The target was bacterial 2-C-methyl-D-erythritol 2,4-cyclodiphosphate synthase.

Target sequence: MVKTGIGYDVHPLAEGVTLIIGGVKIDSPRGSVGHSDGDVLFHAVVDALLGAANLGDIGQHFPSSDERWQGKESIHFLEHAAELIRKEGFEIDHIDSTVILEEPKLADIIPEMTYKISYTLQIEESAVSIKATTTDKMGFIGRGEGVGAVAVATISK

Starting minibinder sequence: NNAGMTEEDVDAEIEEIREAAKRMLRIIRGQGPDEDWEGLIRNLEKLLRWAETSRNVRALRRALRQQERLLERLLAEKAAQQ

Backbone model:
């Protein structure tokens, strides 16, 4: 039995905030604002996994009011999501994703993001696909005001 | 996918996976405090918990191999920093 889920996340960008995407700290004058480290890619992947297993969404499992998750980096959310998926008896088969960010360019960083997601989920690097794109300067992402990510997860049992 | 395996074969494979994960934990815990080691420790502890309830030898083996590769990568990176 094969199931798929999708995830979508966006965060505002602000000057002087650290930009973390895919578990990688990125040199940028602006970073993503959020309750956690603002890792838009990890958040989209968490939502994709939870959605595939019909377990709800990231906000249901990692509310800011839950002290287990207060102050935790997003890698902990991804670790816990993988554990929940496996507890339900699923394998994690594949992650596809796209980060939407005007600047900086992410192409040279994608291999490290792939490494971090694959080892955190405990699946092969070839099972993780990450792409990056801009909005050609259109909209809030194009103006450098936000960053987005979309992810698709395939799970099976 | 345990194709062609008896229940005894599956039990043995899972125990081997668990023992390999425990050996890796012993190596890492001798390395002192470091965020990279802490992450690998968490991964291995979750693998051990997963192995308590899963009979999927193939998936457990894949998970173990990824953590072995992470260990090798971190050891190489730490050596290069010295």

Nothing here was measured experimentally; all structures and binding effects are computational predictions.

The first step, G39Q, sent computed binding up. Gly39, in the binder's second helix, had made no steady contact, whereas glutamine lay against target Ile75 and Tyr119 and hydrogen-bonded to Thr120. Reaching this unused surface probably outweighed the contacts lost by binder Arg62 and Ala63. This variant became the reference, the best design so far and the basis for the next mutation.

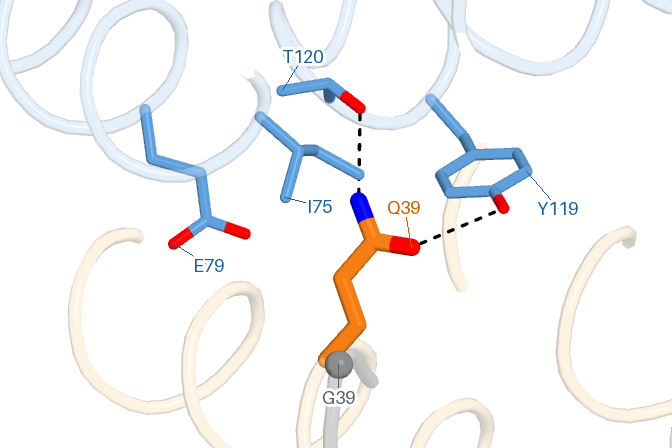
G39Q beside target Ile75, Glu79, Tyr119 and Thr120, with the old residue in gray, the new one in orange and the target's residues in blue. Each close-up shows one of several predicted models, with close polar atoms joined by dashes; some don't hold up in repeat predictions, and the text doesn't count them.

With K46R, two turns along the same helix, computed binding rose again. Lys46 had formed a salt bridge with target Glu83. Arginine gave that up but still rested on Glu79 and Glu83, and it added hydrogen bonds to target Gln122 and the backbone of Thr120. Its guanidinium group can donate in several directions, which apparently compensated for the nearby positive charge of target Arg86. The mutation was kept.

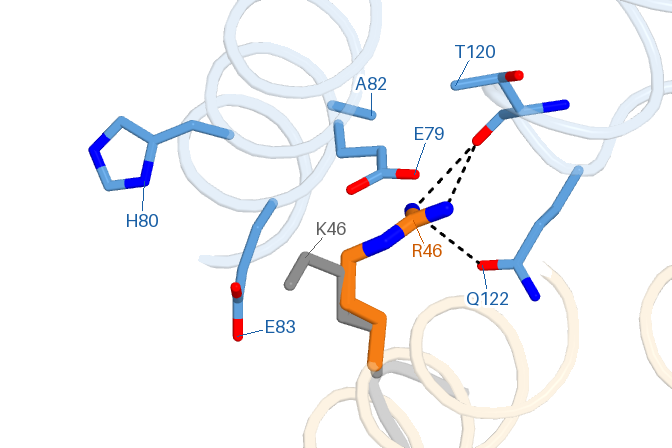
K46R among target Glu79, His80, Ala82, Glu83, Thr120 and Gln122.

I28A left computed binding essentially unchanged. Neither residue at this first-helix position made steady contact with the target. Hydrogen bonds from binder Gln66 to target Ser118 and from binder Gln67 to the target's Tyr119 backbone disappeared at no evident cost, and the reference stayed as it was.

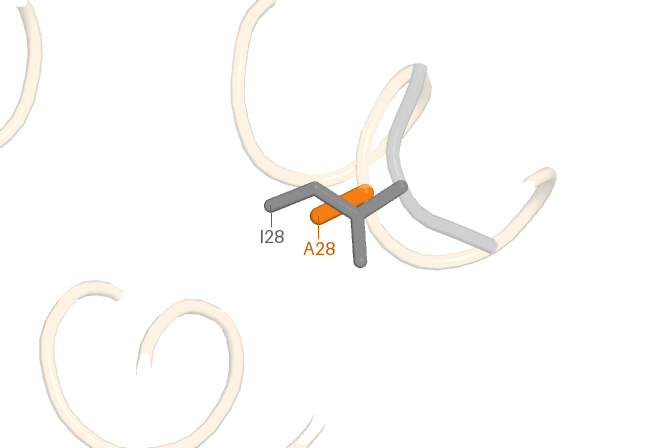
I28A, with no target residue near enough to be drawn.

Next came Q66H, in the third helix, and computed binding fell sharply. Gln66 had hydrogen-bonded to the side chain of target Ser118 and to the backbone at Ser118 and Ile123. Histidine instead lay against Gln122, Ile123 and Glu124 and bonded to the Glu124 backbone, while binder Arg46 lost its bond to target Thr120. The rigid ring may have fitted poorly against this target loop, and it was not retained.

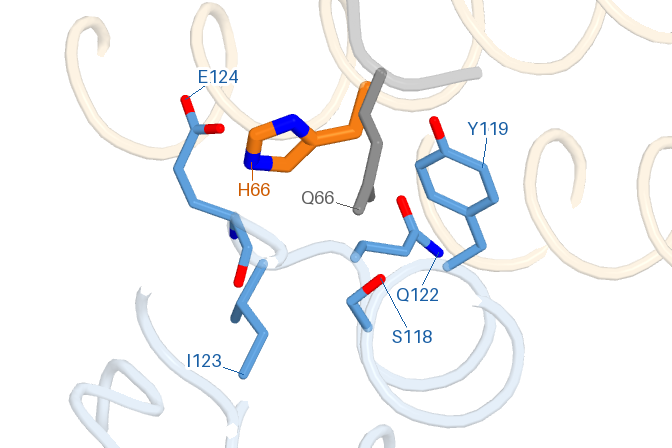
Q66H with target Ser118, Tyr119, Gln122, Ile123 and Glu124.

Computed binding held about level with N43S, in the second helix. Serine preserved the bond from the binder backbone to target Gln122 and added packing and a hydrogen bond with Tyr119. Binder Gln39, Gln66 and Gln67 gave up existing hydrogen bonds, however, so gains and losses may have cancelled. The reference kept Asn43.

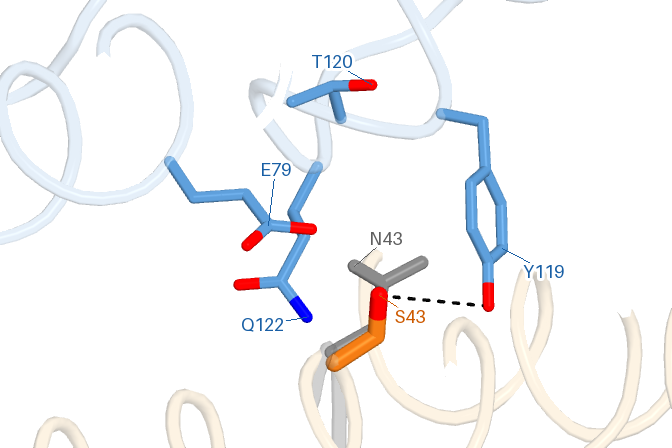
N43S near target Glu79, Tyr119, Thr120 and Gln122.

R49Y drove computed binding far down. Arg49, further along the second helix, had made a salt bridge with target Glu83, and the neutral tyrosine leaned on target Lys87 instead. Binder Arg46 picked up a bridge to Glu83, but that did not seem to replace the original charge pair. Arg49 stayed.

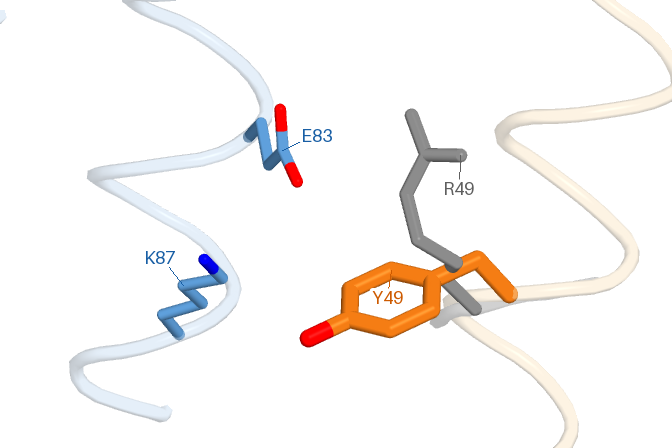
R49Y alongside target Glu83 and Lys87.

The double mutation R46E+R69H lowered computed binding steeply and was discarded. In the reference, binder Arg46 had sat against target Glu79 and Glu83, and binder Arg69 had paired with target Glu124. The variant could not be placed reliably on the target, so its contacts were unknown. Repulsion between glutamates and a lost salt bridge were both plausible causes, but their effects could not be separated.

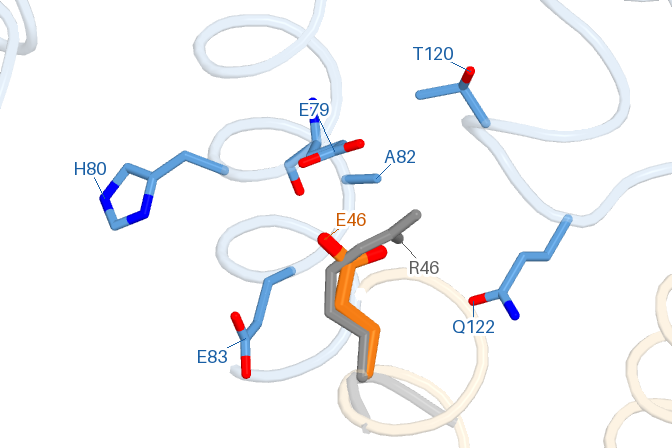
R46E, with the variant overlaid on the reference pose, near target Glu79, His80, Ala82, Glu83, Thr120 and Gln122.

At the step that introduced N56Y, computed binding dropped a long way. Asn56, in the loop between the binder's second and third helices, had hydrogen-bonded to target Glu91, whereas tyrosine merely rested against it. Further away, binder Gln39 lost its contacts with target Ile75 and Thr120, suggesting that the extra bulk disturbed more than its own neighborhood. The asparagine was retained.

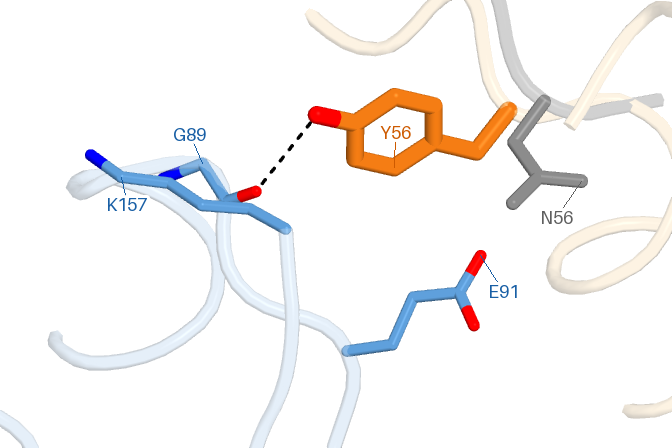
N56Y next to target Gly89, Glu91 and Lys157.

R46N took computed binding down. The shorter, neutral asparagine only grazed target Glu79 and Gln122, without arginine's packing on the glutamates or its hydrogen bonds to Thr120 and Gln122. Taken with the lysine result, this suggested that the position needed both reach and a broad hydrogen-bonding tip. Arg46 remained in the reference.

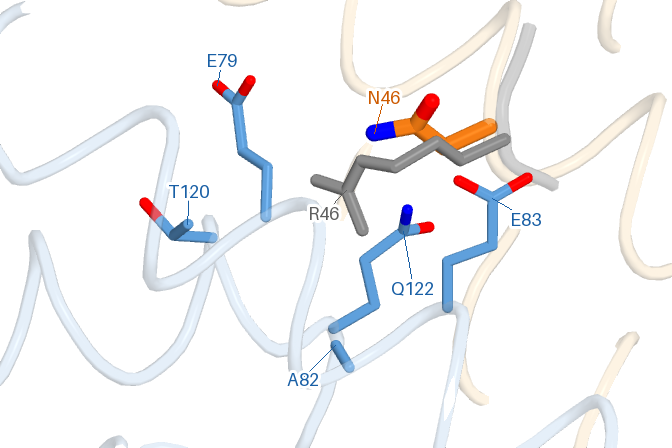
R46N with target Glu79, Ala82, Glu83, Thr120 and Gln122.

For R42M+R69Y, computed binding went down heavily. Binder Arg42 had lain against target His76 and formed a salt bridge with Glu79, while binder Arg69 had bridged to target Glu124. No dependable bound arrangement emerged for the variant, and it was dropped. Removing positive charge opposite an acidic surface probably hurt, although neither mutation could be blamed individually.

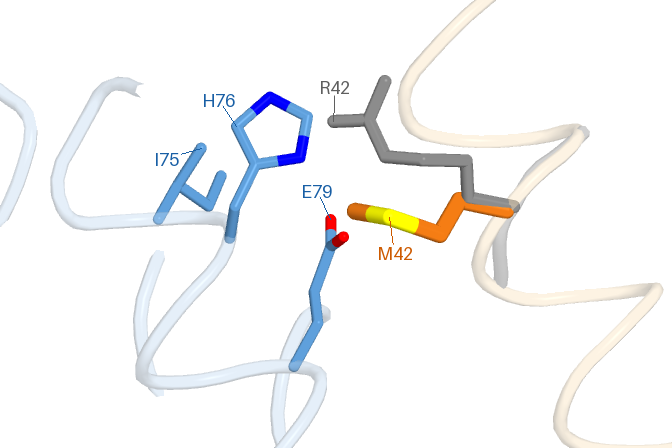
R42M, with the variant superimposed on the reference pose, beside target Ile75, His76 and Glu79.

A63G, in the third helix, moved computed binding up. Alanine and glycine both only brushed target Gln122. Binder Arg69 gained a salt bridge with target Glu125, while binder Gln39, Arg46 and Gln66 lost some contact, so the contacts gave no clear explanation. Glycine usually costs helix stability, but removing the methyl group may have eased the approach to the target loop. This became the new reference.

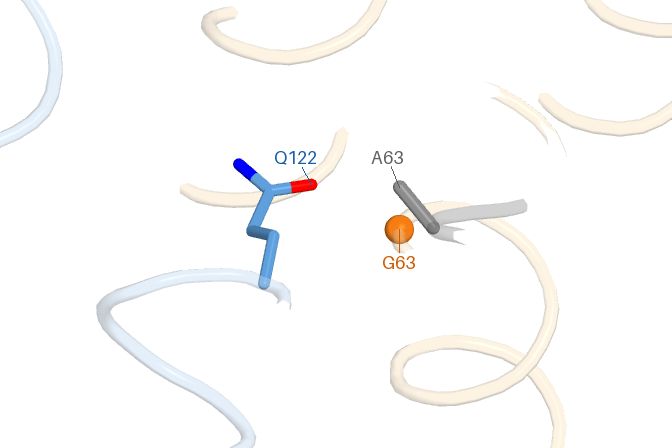
A63G opposite target Gln122.

After W50Y, computed binding was much lower. Trp50, in the second helix, had packed against target Arg86. Tyrosine kept that contact and even added packing and a hydrogen bond with Glu91, so the contacts alone did not account for the drop. Perhaps the broader indole made a better surface for the arginine. The reference retained tryptophan.

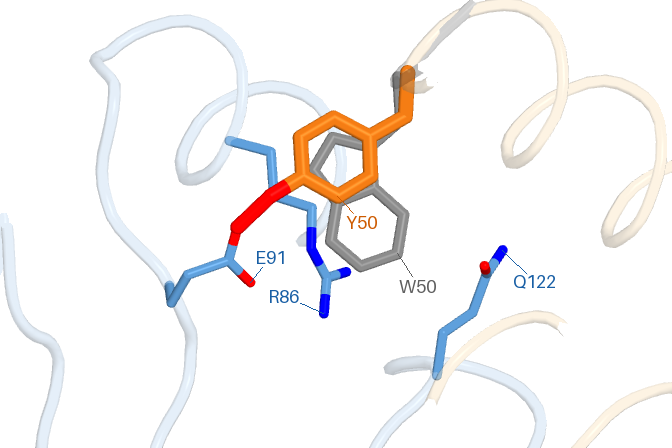
W50Y near target Arg86, Glu91 and Gln122.

The combination I28A+Q66A raised computed binding. Binder position 28 again made no steady contact. Gln66 had hydrogen-bonded to target Ser118 and rested on Ile123, whereas alanine only skimmed that region. Meanwhile, binder Gln39 left target Ile75 to pack on Tyr119 and bond with Glu79, and binder Gln67 gained a hydrogen bond to target Gln122. Since I28A alone had been neutral in an earlier reference, Q66A was the likelier contributor, though it was not tested by itself. A small residue there may have let its neighbors settle, which would also fit the histidine result. Both mutations were carried forward.

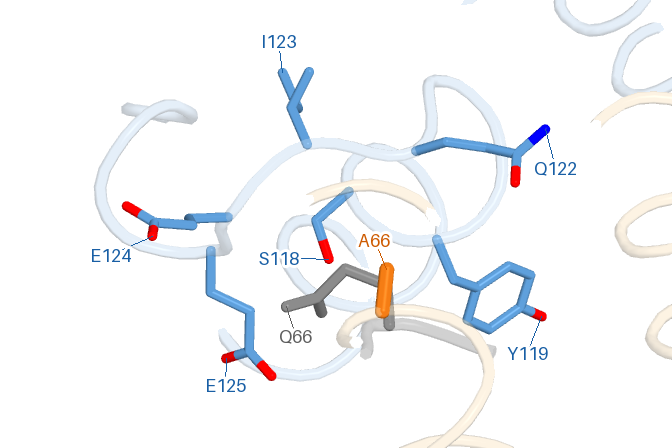
Q66A with target Ser118, Tyr119, Gln122, Ile123, Glu124 and Glu125.

G63T brought a large fall in computed binding and was set aside. Glycine had scarcely touched target Gln122, and the threonine variant gave no trustworthy model of the complex to compare with it. A beta-branched side chain could have crowded the target loop, although this remained a guess.

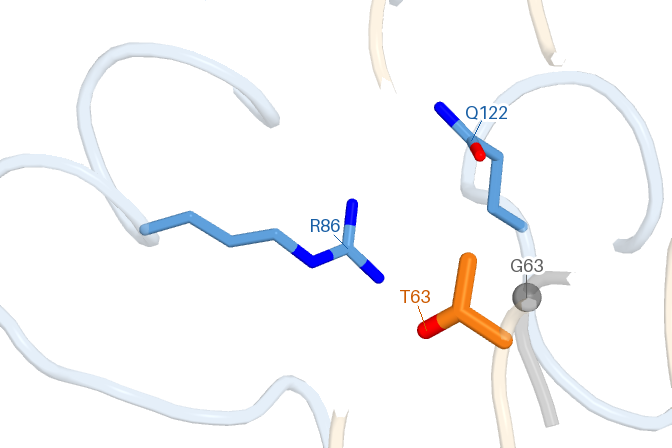
G63T beside target Arg86 and Gln122.

When the same position was changed by G63I, computed binding again went far down. Isoleucine pressed against target Arg86 and Gln122, and the binder shifted. New salt bridges formed, but binder Arg46 and Gln67 lost their hydrogen bonds to the target backbone at Thr120 and Tyr119, respectively. With glycine ahead of alanine and both branched residues far behind glycine, lack of room was the simplest reading. Gly63 stayed.

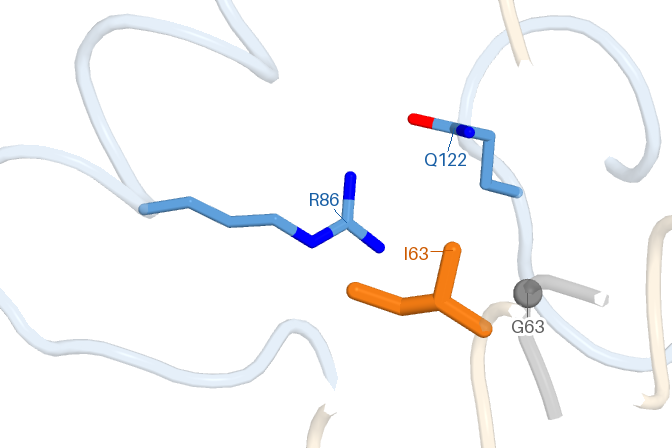
G63I beside target Arg86 and Gln122.

Q67H, a turn further along the third helix, cut computed binding severely. Gln67 had hydrogen-bonded to target Gln122 and the backbone of Tyr119. Histidine packed on and bonded with both residues but lacked the backbone bond, and binder Gln39, Asn43 and Ala59 lost contacts with target Glu79, Gln122 and Glu91, respectively. The ring apparently could not reproduce the geometry of the flexible amide, and the reference was left unchanged.

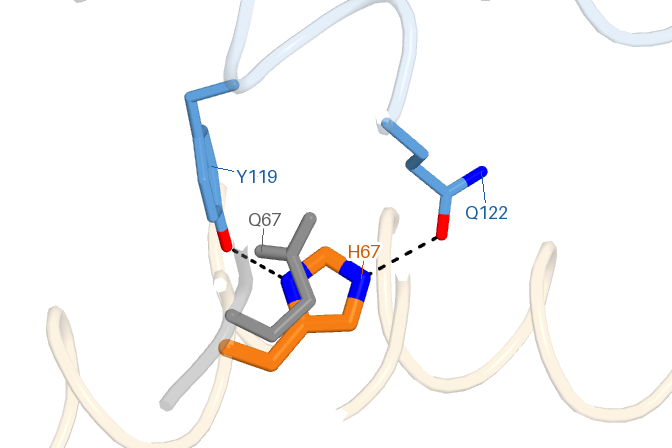
Q67H against target Tyr119 and Gln122.

The best design overall was therefore I28A+G39Q+K46R+A63G+Q66A. Its computed binding was far above that of the start, and its interface was predicted with confidence.

Final sequence: NNAGMTEEDVDAEIEEIREAAKRMLRIARGQGPDEDWEQLIRNLERLLRWAETSRNVRALRRGLRAQERLLERLLAEKAAQQ

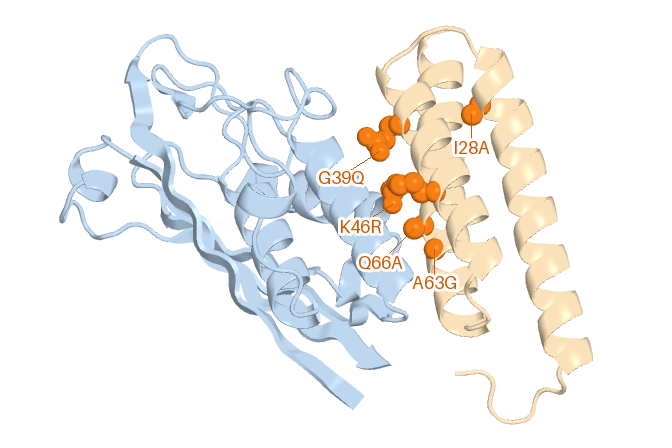
The whole final complex, with the target in pale blue, the binder in pale orange and the side chains that differ from the start as orange spheres.

Taken together, the predictions favored a binder that met this largely acidic surface with arginines along two helices. On the second helix, Arg42 and Arg49 paired with target Glu79 and Glu83, and Arg46 reached the target backbone at Thr120. On the third, Arg69 and Arg73 paired with target Glu125 and Glu112, while Arg62 rested on target Glu124 and Leu70 covered target Tyr115 and Tyr119. Of these binder positions, only 46 and 49 were tested individually.

Around those charges, the predictions preferred glutamines at binder positions 39 and 67 to engage the target near Tyr119, a broad tryptophan at 50 against target Arg86, and asparagine over tyrosine at 56. Opposite the target loop around Gln122, they favored small residues: glycine at 63 and probably alanine at 66. They argued against removing or reversing positive charge facing the glutamates, branching at 63, and histidine at 66 or 67, even where the replacement made new contacts of its own.